The target is a DUF2470 domain-containing protein from Microbacterium.

Target sequence: MTLHFEADVVHAVLAHLNDDHAEASRAIVHAFADATASDVSMVGLDGDGGDWEYTDAAGDVVHTRIPWPHEVTERDEVRDTFDALHARARERLGGRPHSR

Starting antibody Fv, with heavy (HC) and light (LC) chains each numbered sequentially: VH: EVQLVQSGAEVKKPGSSVKVSCKASGGTFRLSSISWVRQAPGQGLEWMGGIILTFRQTNYAQKFQGRVTITADESTSTAYMELSSLRSEDTAVYYCARQPLYLKNQPPSWGQGTLVTVSS VL: NFMLTQPHSVSESPGKTVTISCTRSSGNIGDSSVYWYQQRPGSAPTTVIYRNNQRPSGVPDRFSGSIDSSSNSASLTISGLKTEDEADYYCQSYDNSVDSVVFGGGTKLTVL

Predicted complex (target, then binder):
């Protein structure tokens, strides 16, 4: 059964990750969805994964869902799981800086 | 409107510890972060560490790692900062600052400050 | 780890415009939100700009914030300067590599 967080918790998590960890979201989407993505933002999450939106090379807004490396069962696991997914993204990209 | 009220001024001897409290009123405490920032006389603002209550995550500035402990009690909406092994250069005003994370049109709020004087 | 560099002091006459810069030493200024605080002598800081360019209720619209990716900097602009604007101003951002808050060194604004 997928864990769903309270709406206020989701809004707070998304606000922090988009405001102060936008680079991580760009890396995650580049690694696992679309290397040409621009305007990346995180738009949702639950215990099984995160949801991002981005603009593709054709200029279309695309929604993508990327699973967590490990199921999240508690609120205090979210950040470590996000960081683990980011670390996997950097490994997949070879550690090179992403383009804007 | 969020208000932050800090504990009163303290005079401490070198080698002792101090624990400063920061009580928040208004807003939802668990949906925010609390930072601890100090200011020595005539100096700028220096971040010591903080707690992101939404993640239950604490982080410390490297300079203070091992000497500072930040905690929070959600039942009383109070954050605490404890600084150990005090030295004279720890004489400063200690501020708490709160940022609600989910209401993006709300600014950080600052406590009134707590003067800690370290002298023999 | 990065630093935020501000000019030590700036001055300008009443009614004029001043801009206080905040330059990030490494990484990109746009990776995290920038905040600006005003501190009058003997007082706690107060927020004048948050999330790059947002004004708290009660802050006059002559205060504005901006980001410039080409210079890797943020700016606080105060138009129509008043003597009451004389204060220290600090920028602040977040270092996501070590999850730490970073403050600029502060800028003393003098209104002559």
């Amino acid at each position: 059964m997928t864990l769903h967080f309270e709406a206020d918790v989701v809004h707070a998590v998304l606000a922090h990750l988009n405001d102060d960890h936008a680079e991580a979201s760009r890396a995650i989407v580049h690694a696992f969805a679309d290397a040409t993505a621009s305007d990346v933002s995180m738009v949702g999450l639950d215990g099984d994964g995160g949801d991002w939106e981005y603009t593709d090379a054709a200029g279309d807004v695309v929604h993508t869902r990327i699973p967590w490396p490990h199921e999240v069962t508690e609120r205090d696991e979210v950040r470590d799981t996000f960081d683990a997914l980011h670390a996997r993204a950097r490994e997949r990209l070879g550690g090179r800086p992403h383009s804007r | 409107e969020v208000q932050l009220v800090q504990s009163g001024a303290e005079v401490k001897k070198p080698g002792s510890s101090v624990k400063v409290s920061c009580k928040a009123s208004g807003g939802t405490f668990r949906l925010s972060s609390i930072s601890w920032v100090r200011q020595a006389p005539g100096q700028g603002l220096e971040w010591m560490g903080g707690i992101i209550l939404t993640f239950r995550q604490t982080n410390y500035a490297q300079k203070f790692q091992g000497r500072v402990t930040i905690t929070a009690d959600e039942s009383t909406s109070t954050a605490y900062m404890e600084l150990s092994s005090l030295r004279s250069e720890d004489t400063a005003v200690y501020y708490c600052a709160r940022q609600p994370l989910y209401l993006k049109n709300q600014p950080p709020s600052w406590g009134q400050g707590t003067l800690v004087t370290v002298s023999s | 780890n990065f630093m935020l560099t501000q000019p030590h002091s700036v001055s300008e006459s009443p009614g004029k415009t001043v801009t206080i810069s905040c330059t990030r030493s490494s990484g990109n200024i746009g990776d995290s939100s920038v905040y600006w605080y005003q501190q009058r002598p003997g007082s706690a800081p107060t927020t004048v700009i948050y999330r790059n360019n947002q004004r708290p209720s009660g802050v006059p619209d002559r205060f504005s914030g901006s980001i410039d990716s080409s210079s890797n900097s943020a700016s606080l602009t105060i138009s129509g300067l008043k003597t009451e604007d004389e204060a220290d101003y600090y920028c602040q951002s977040y270092d996501n590599s070590v999850d730490s808050v970073v403050f600029g060194g502060g800028t003393k604004l003098t209104v002559l």

All structures and binding outcomes here are computed predictions, not measurements.

## Design 1: HC L101I

With HC L101I in place, the binder is predicted to underperform the starting sequence. Leu101, in CDR-H3, rests against target Ala12. Isoleucine moves the branch closer to the backbone, which may fit less well, but the variant cannot be placed reliably enough to tell.

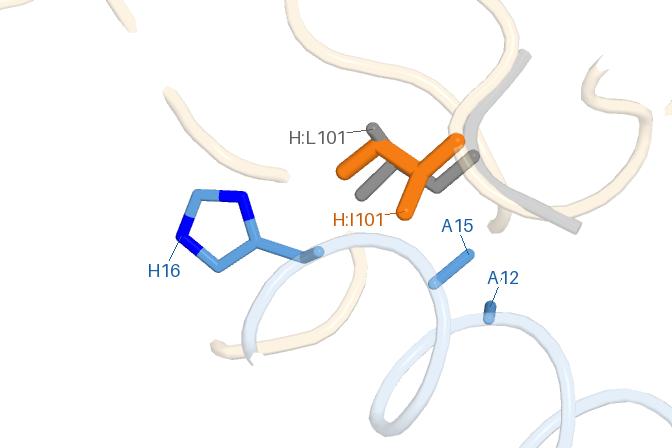
HC L101I near target Ala12, Ala15 and His16, with the old side chain gray, the new one orange and target residues blue. Only one of the repeated predictions is pictured each time, with dashes for its possible hydrogen bonds; only those that persist from model to model count as bonds in the text.

## Design 2: HC L101V

HC L101V has little effect on predicted binding. Its pose is also uncertain, so the fate of the target Ala12 contact is unknown. Valine is beta-branched too, so branching alone cannot explain the isoleucine result. Leucine stays.

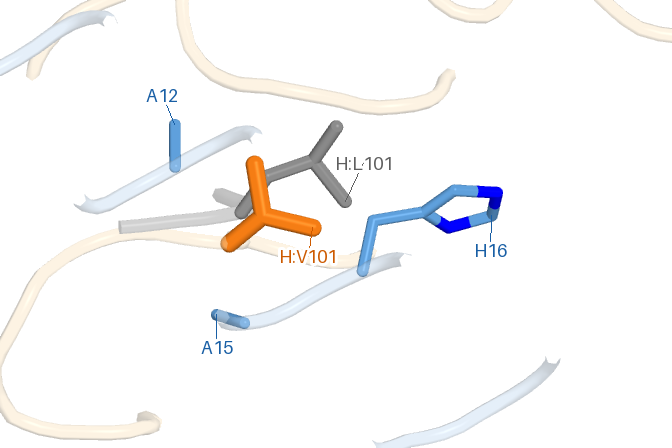
HC L101V near target Ala12, Ala15 and His16.

## Design 3: HC F55G

HC F55G, placed in the parent sequence, shifts predicted binding unfavorably. Phe55 in CDR-H2 nestles among target Val13, His16, Leu17, Val78 and Arg79. The variant has no dependable pose, but removing the ring presumably leaves this largely nonpolar patch unfilled.

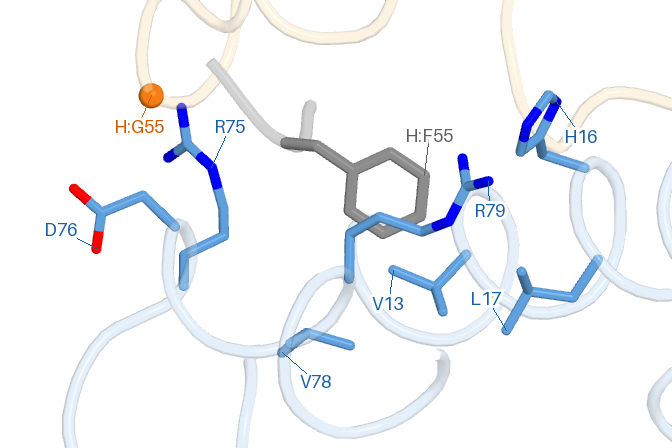
HC F55G laid onto the parent's pose, with target Val13, His16, Leu17, Val78 and Arg79.

## Design 4: HC T54Y

For HC T54Y, predicted affinity worsens. Thr54, also in CDR-H2, makes a backbone hydrogen bond to target Arg75. A bulky ring may be hard to accommodate here, although the model leaves the new geometry unresolved.

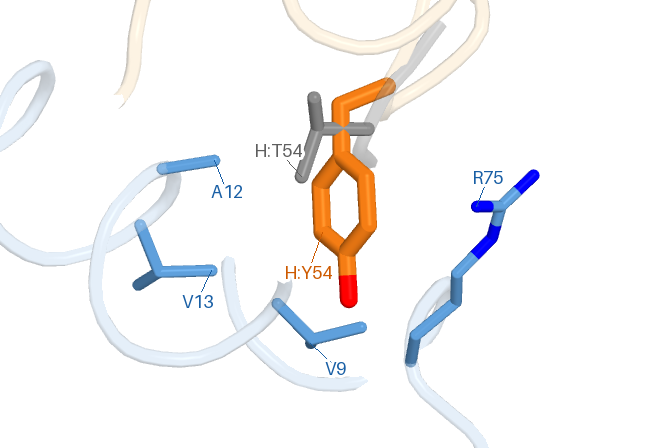
HC T54Y near target Val9, Ala12, Val13 and Arg75.

## Design 5: LC S33A

With LC S33A in place, the target is predicted to be engaged better than by the parent sequence. Ser33 in CDR-L1 makes a backbone hydrogen bond to target Asp20. Alanine instead lies against target Asp19 and bonds to it backbone to backbone. This seating apparently outweighs the loss of a hydrogen bond between LC Asp99 and target His21. The replacement is carried forward.

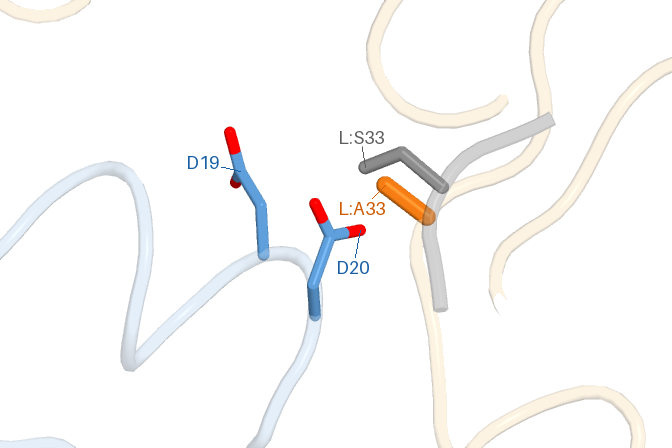
LC S33A beside target Asp19 and Asp20.

## Design 6: HC Q57Y

Should HC Q57Y be adopted, the target is expected to be held more weakly. Gln57 in CDR-H2 hydrogen-bonds to target Arg79, whereas tyrosine only leans on it. LC Asp99 regains its bond to target His21, but HC Leu31 leaves target Ala12, and HC Leu101 leaves both Ala12 and His16. The ring may therefore disturb how the heavy chain sits.

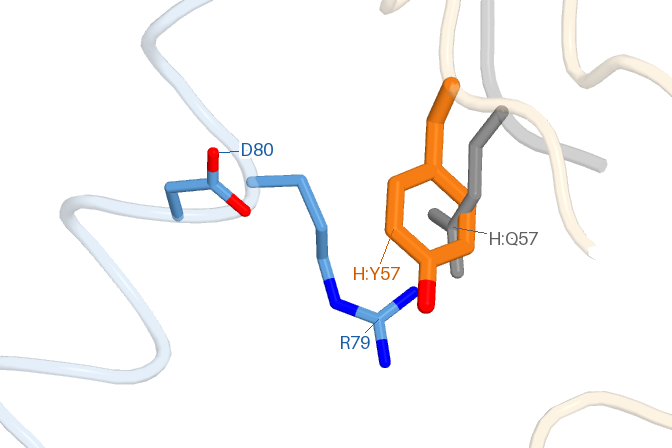
HC Q57Y beside target Arg79 and Asp80.

## Design 7: HC L31I

With HC L31I, the modelled binder falls short of the parent sequence. Leu31 in CDR-H1 covers target Asp8, Val9 and Ala12, along one face of a helix. Isoleucine misses Val9, suggesting that leucine's shape matters, and new packing between HC Thr54 and target Val13 does not appear to compensate.

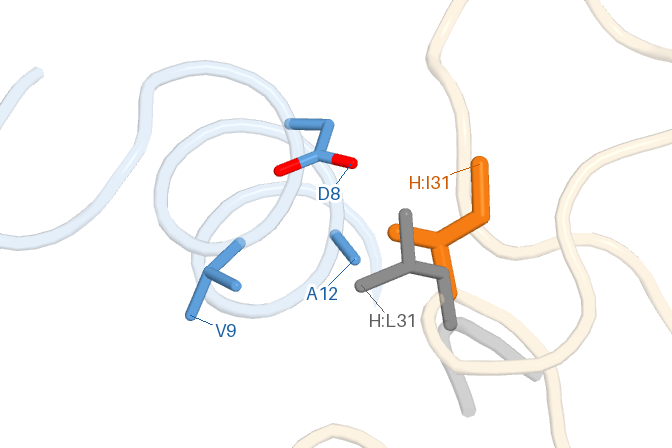
HC L31I beside target Asp8, Val9 and Ala12.

## Design 8: HC Y102D

HC Y102D greatly improves predicted binding. Tyr102 in CDR-H3 rests on target Ala12, while aspartate makes a backbone hydrogen bond to target His11. Elsewhere, HC Leu103 now meets that histidine, HC Thr54 reaches target Val13, and LC Ala33 adds a backbone bond to target Asp20.

HC Arg30 gives up its salt bridge with target Glu6, and HC Leu101 its contact with target His16. Such widespread changes suggest that a small, polar residue lets the whole Fv settle differently. Asp102 joins the parent sequence.

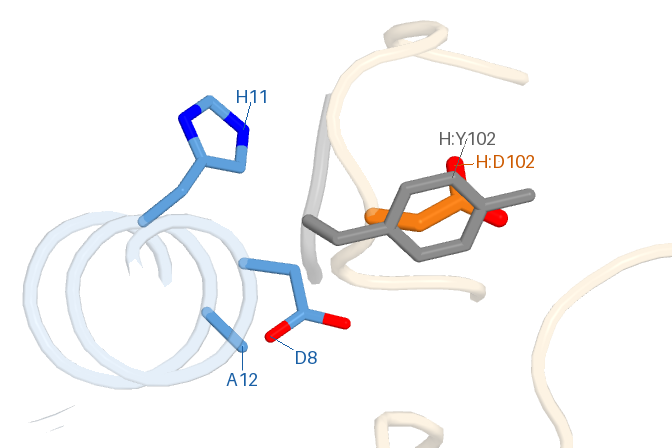
HC Y102D near target Asp8, His11 and Ala12.

## Design 9: HC D102L

HC D102L, introduced into the new parent sequence, shifts computed binding sharply for the worse. Leucine touches target His11 without the backbone bond. HC Thr54 loses target Val13, and LC Ala33 loses its packing against target Asp19 and its bond to Asp20. Salt bridges form from HC Arg30 to target Glu6 and from HC Glu74 to target Arg75, but seem insufficient. Like tyrosine, leucine may be too bulky or too hydrophobic here.

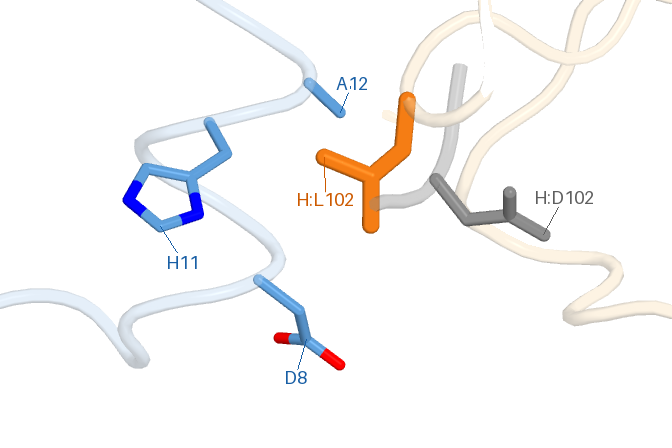
HC D102L near target Asp8, His11 and Ala12.

## Design 10: LC S32R

For LC S32R, predicted affinity drops steeply. Ser32 in CDR-L1 only grazes target Asp19 and Asp20. Arginine would complement their charge, yet no trustworthy pose emerges. Lack of room is one possible reason, though there are no contacts to confirm it.

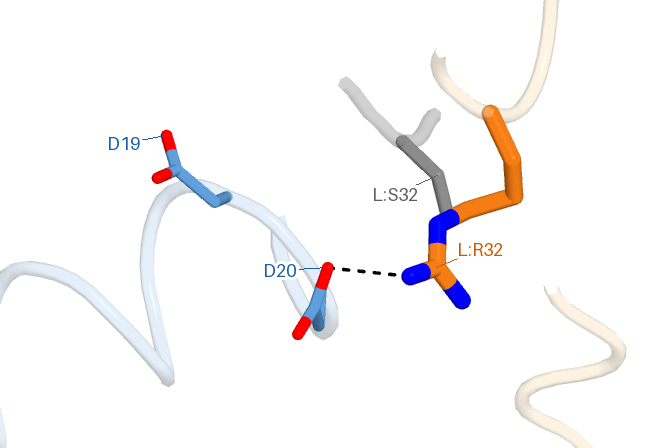
LC S32R near target Asp19 and Asp20.

## Design 11: LC N96S

With LC N96S in place, the modelled binder engages the target better than the parent sequence does. Asn96 in CDR-L3 hydrogen-bonds to the backbone of target Asp20 and touches His21. Serine keeps only the His21 contact, so the contacts do not explain the gain. Ser96 is carried forward.

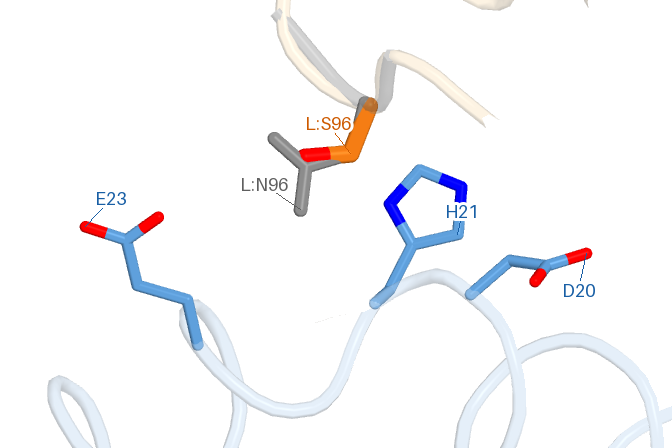
LC N96S near target Asp20, His21 and Glu23.

## Design 12: LC Y94E

Were LC Y94E adopted, the predicted hold on the target would be far weaker. Tyr94 in CDR-L3 lies across target His16 and Asp20. Glutamate loses His16 and puts a negative charge next to Asp20, which probably repels it. HC Ile52 also leaves target His16, and the backbone bonds from HC Leu53 to target Arg75 and from LC Ala33 to target Asp20 disappear.

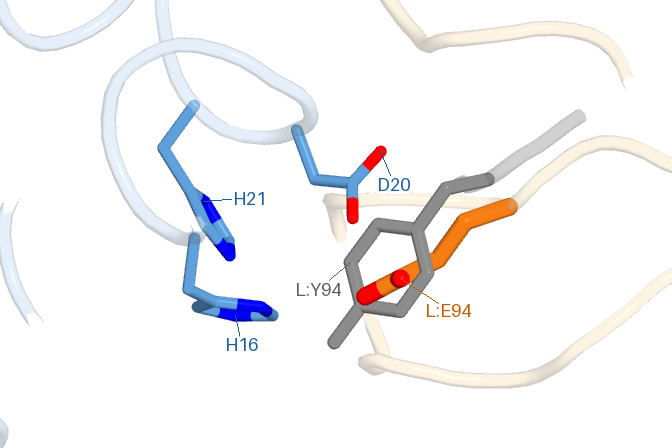
LC Y94E near target His16, Asp20 and His21.

## Design 13: LC D31S

Carrying LC D31S, the binder is predicted to do worse than the parent sequence. Asp31 in CDR-L1 forms a salt bridge with target Arg26. Serine instead touches and hydrogen-bonds to target Glu23, apparently a poor exchange for the charge pair.

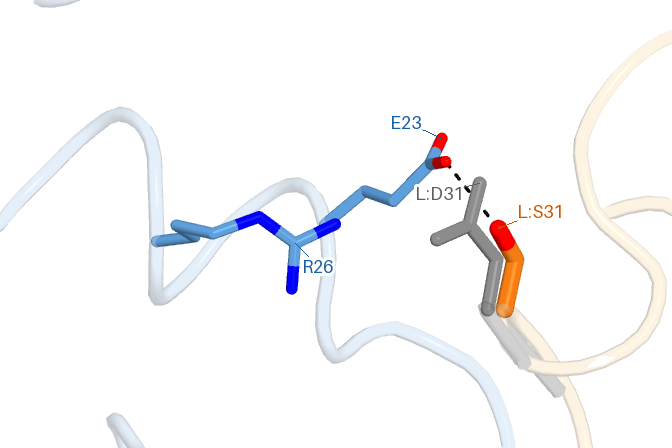
LC D31S near target Glu23 and Arg26.

## Design 14: HC T54Y

HC T54Y, now in the updated parent sequence, greatly weakens predicted binding. Thr54 sits against target Ala12 and Val13. Tyrosine trades Ala12 for His16 and keeps the backbone bond to target Arg75. Meanwhile HC Ile52 loses target His16, HC Leu53 its bond to target Arg75, and HC Arg30 its salt bridge with target Asp8. The ring seems to displace its neighbors, which would fit the result in both backgrounds.

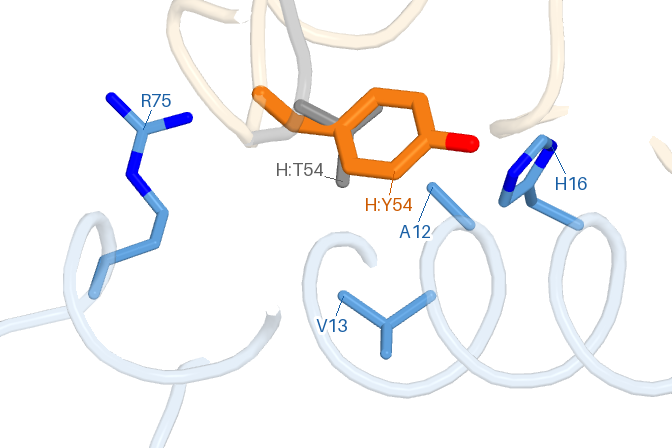
HC T54Y near target Ala12, Val13, His16 and Arg75.

## Design 15: HC L31N

HC L31N, placed in the parent sequence, moves predicted binding downward. Asparagine keeps leucine's contacts with target Asp8 and Ala12 and adds a hydrogen bond to Asp8, but lets go of Val9. HC Thr54 loses target Val13, while HC Glu74 gains a salt bridge with target Arg75. Isoleucine also missed Val9, which points to that nonpolar contact as leucine's advantage.

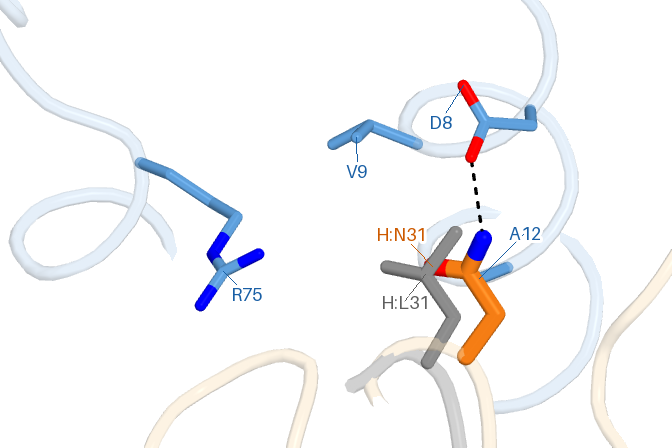
HC L31N near target Asp8, Val9, Ala12 and Arg75.

## Design 16: HC F55Y

For HC F55Y, computed affinity is much worse. Tyrosine hydrogen-bonds to target His16 but loses phenylalanine's contacts with target Leu17 and Val78. The backbone bonds from HC Leu53 to target Arg75 and from LC Ala33 to target Asp20 also go, although HC Glu74 pairs with Arg75. The hydroxyl probably keeps the ring from settling into the nonpolar patch.

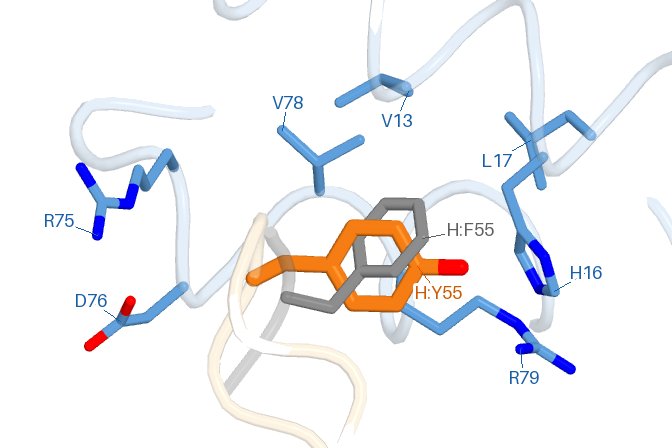
HC F55Y among target Val13, His16, Leu17, Val78 and Arg79.

## Design 17: LC D99G

With LC D99G in place, predicted engagement of the target is far poorer than with the parent sequence. Asp99 in CDR-L3 hydrogen-bonds to target His21 and forms a salt bridge with target Arg79, whereas glycine merely brushes target Arg100. Design 5 improved despite losing the His21 bond, so the salt bridge may matter more, though glycine could also loosen the loop.

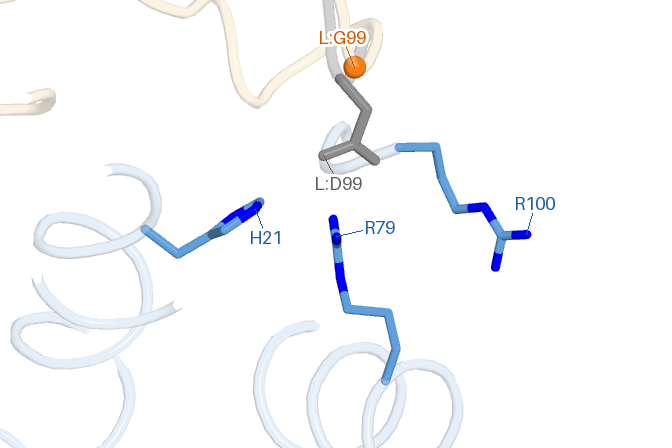
LC D99G with target His21, Arg79 and Arg100.

## The resulting sequence

The best design combines LC S33A, HC Y102D and LC N96S. It is predicted to bind far better than the start, with a confidently modelled interface.

Final sequence: VH: EVQLVQSGAEVKKPGSSVKVSCKASGGTFRLSSISWVRQAPGQGLEWMGGIILTFRQTNYAQKFQGRVTITADESTSTAYMELSSLRSEDTAVYYCARQPLDLKNQPPSWGQGTLVTVSS VL: NFMLTQPHSVSESPGKTVTISCTRSSGNIGDSAVYWYQQRPGSAPTTVIYRNNQRPSGVPDRFSGSIDSSSNSASLTISGLKTEDEADYYCQSYDSSVDSVVFGGGTKLTVL

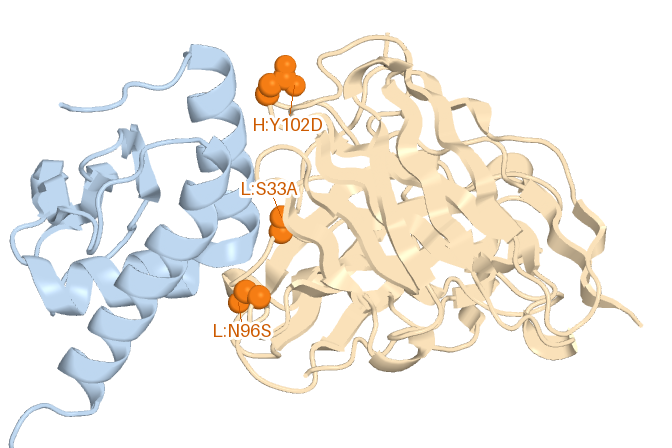
The whole final complex, with the target pale blue, the binder pale orange and side chains that differ from the start as orange spheres.

## What this target wants

On the heavy chain, the predictions favor closely fitted nonpolar side chains against the target's helices: HC Phe55 in the patch around target Val13, Leu17 and Val78, and HC Leu31 reaching target Val9. At HC 101, leucine meets target Ala12, and valine does about as well while isoleucine does worse.

Around this core, they favor polar partners for the target's arginines, with LC Asp31 facing target Arg26, and LC Asp99 and HC Gln57 facing target Arg79. LC Tyr94 supplies an uncharged ring across target His16 and Asp20. Compact residues are preferred at HC Thr54, HC Asp102 and LC Ala33, where the hydrogen bonds involve the backbone, and also at LC Ser96.

The predictions argue against tyrosine at HC 54, 55 or 57, large hydrophobic residues at HC 102, arginine at LC 32, an acid at LC 94, and glycine at HC 55 or LC 99. They also disfavor gaining a side-chain hydrogen bond at the cost of nonpolar packing or a well-placed salt bridge.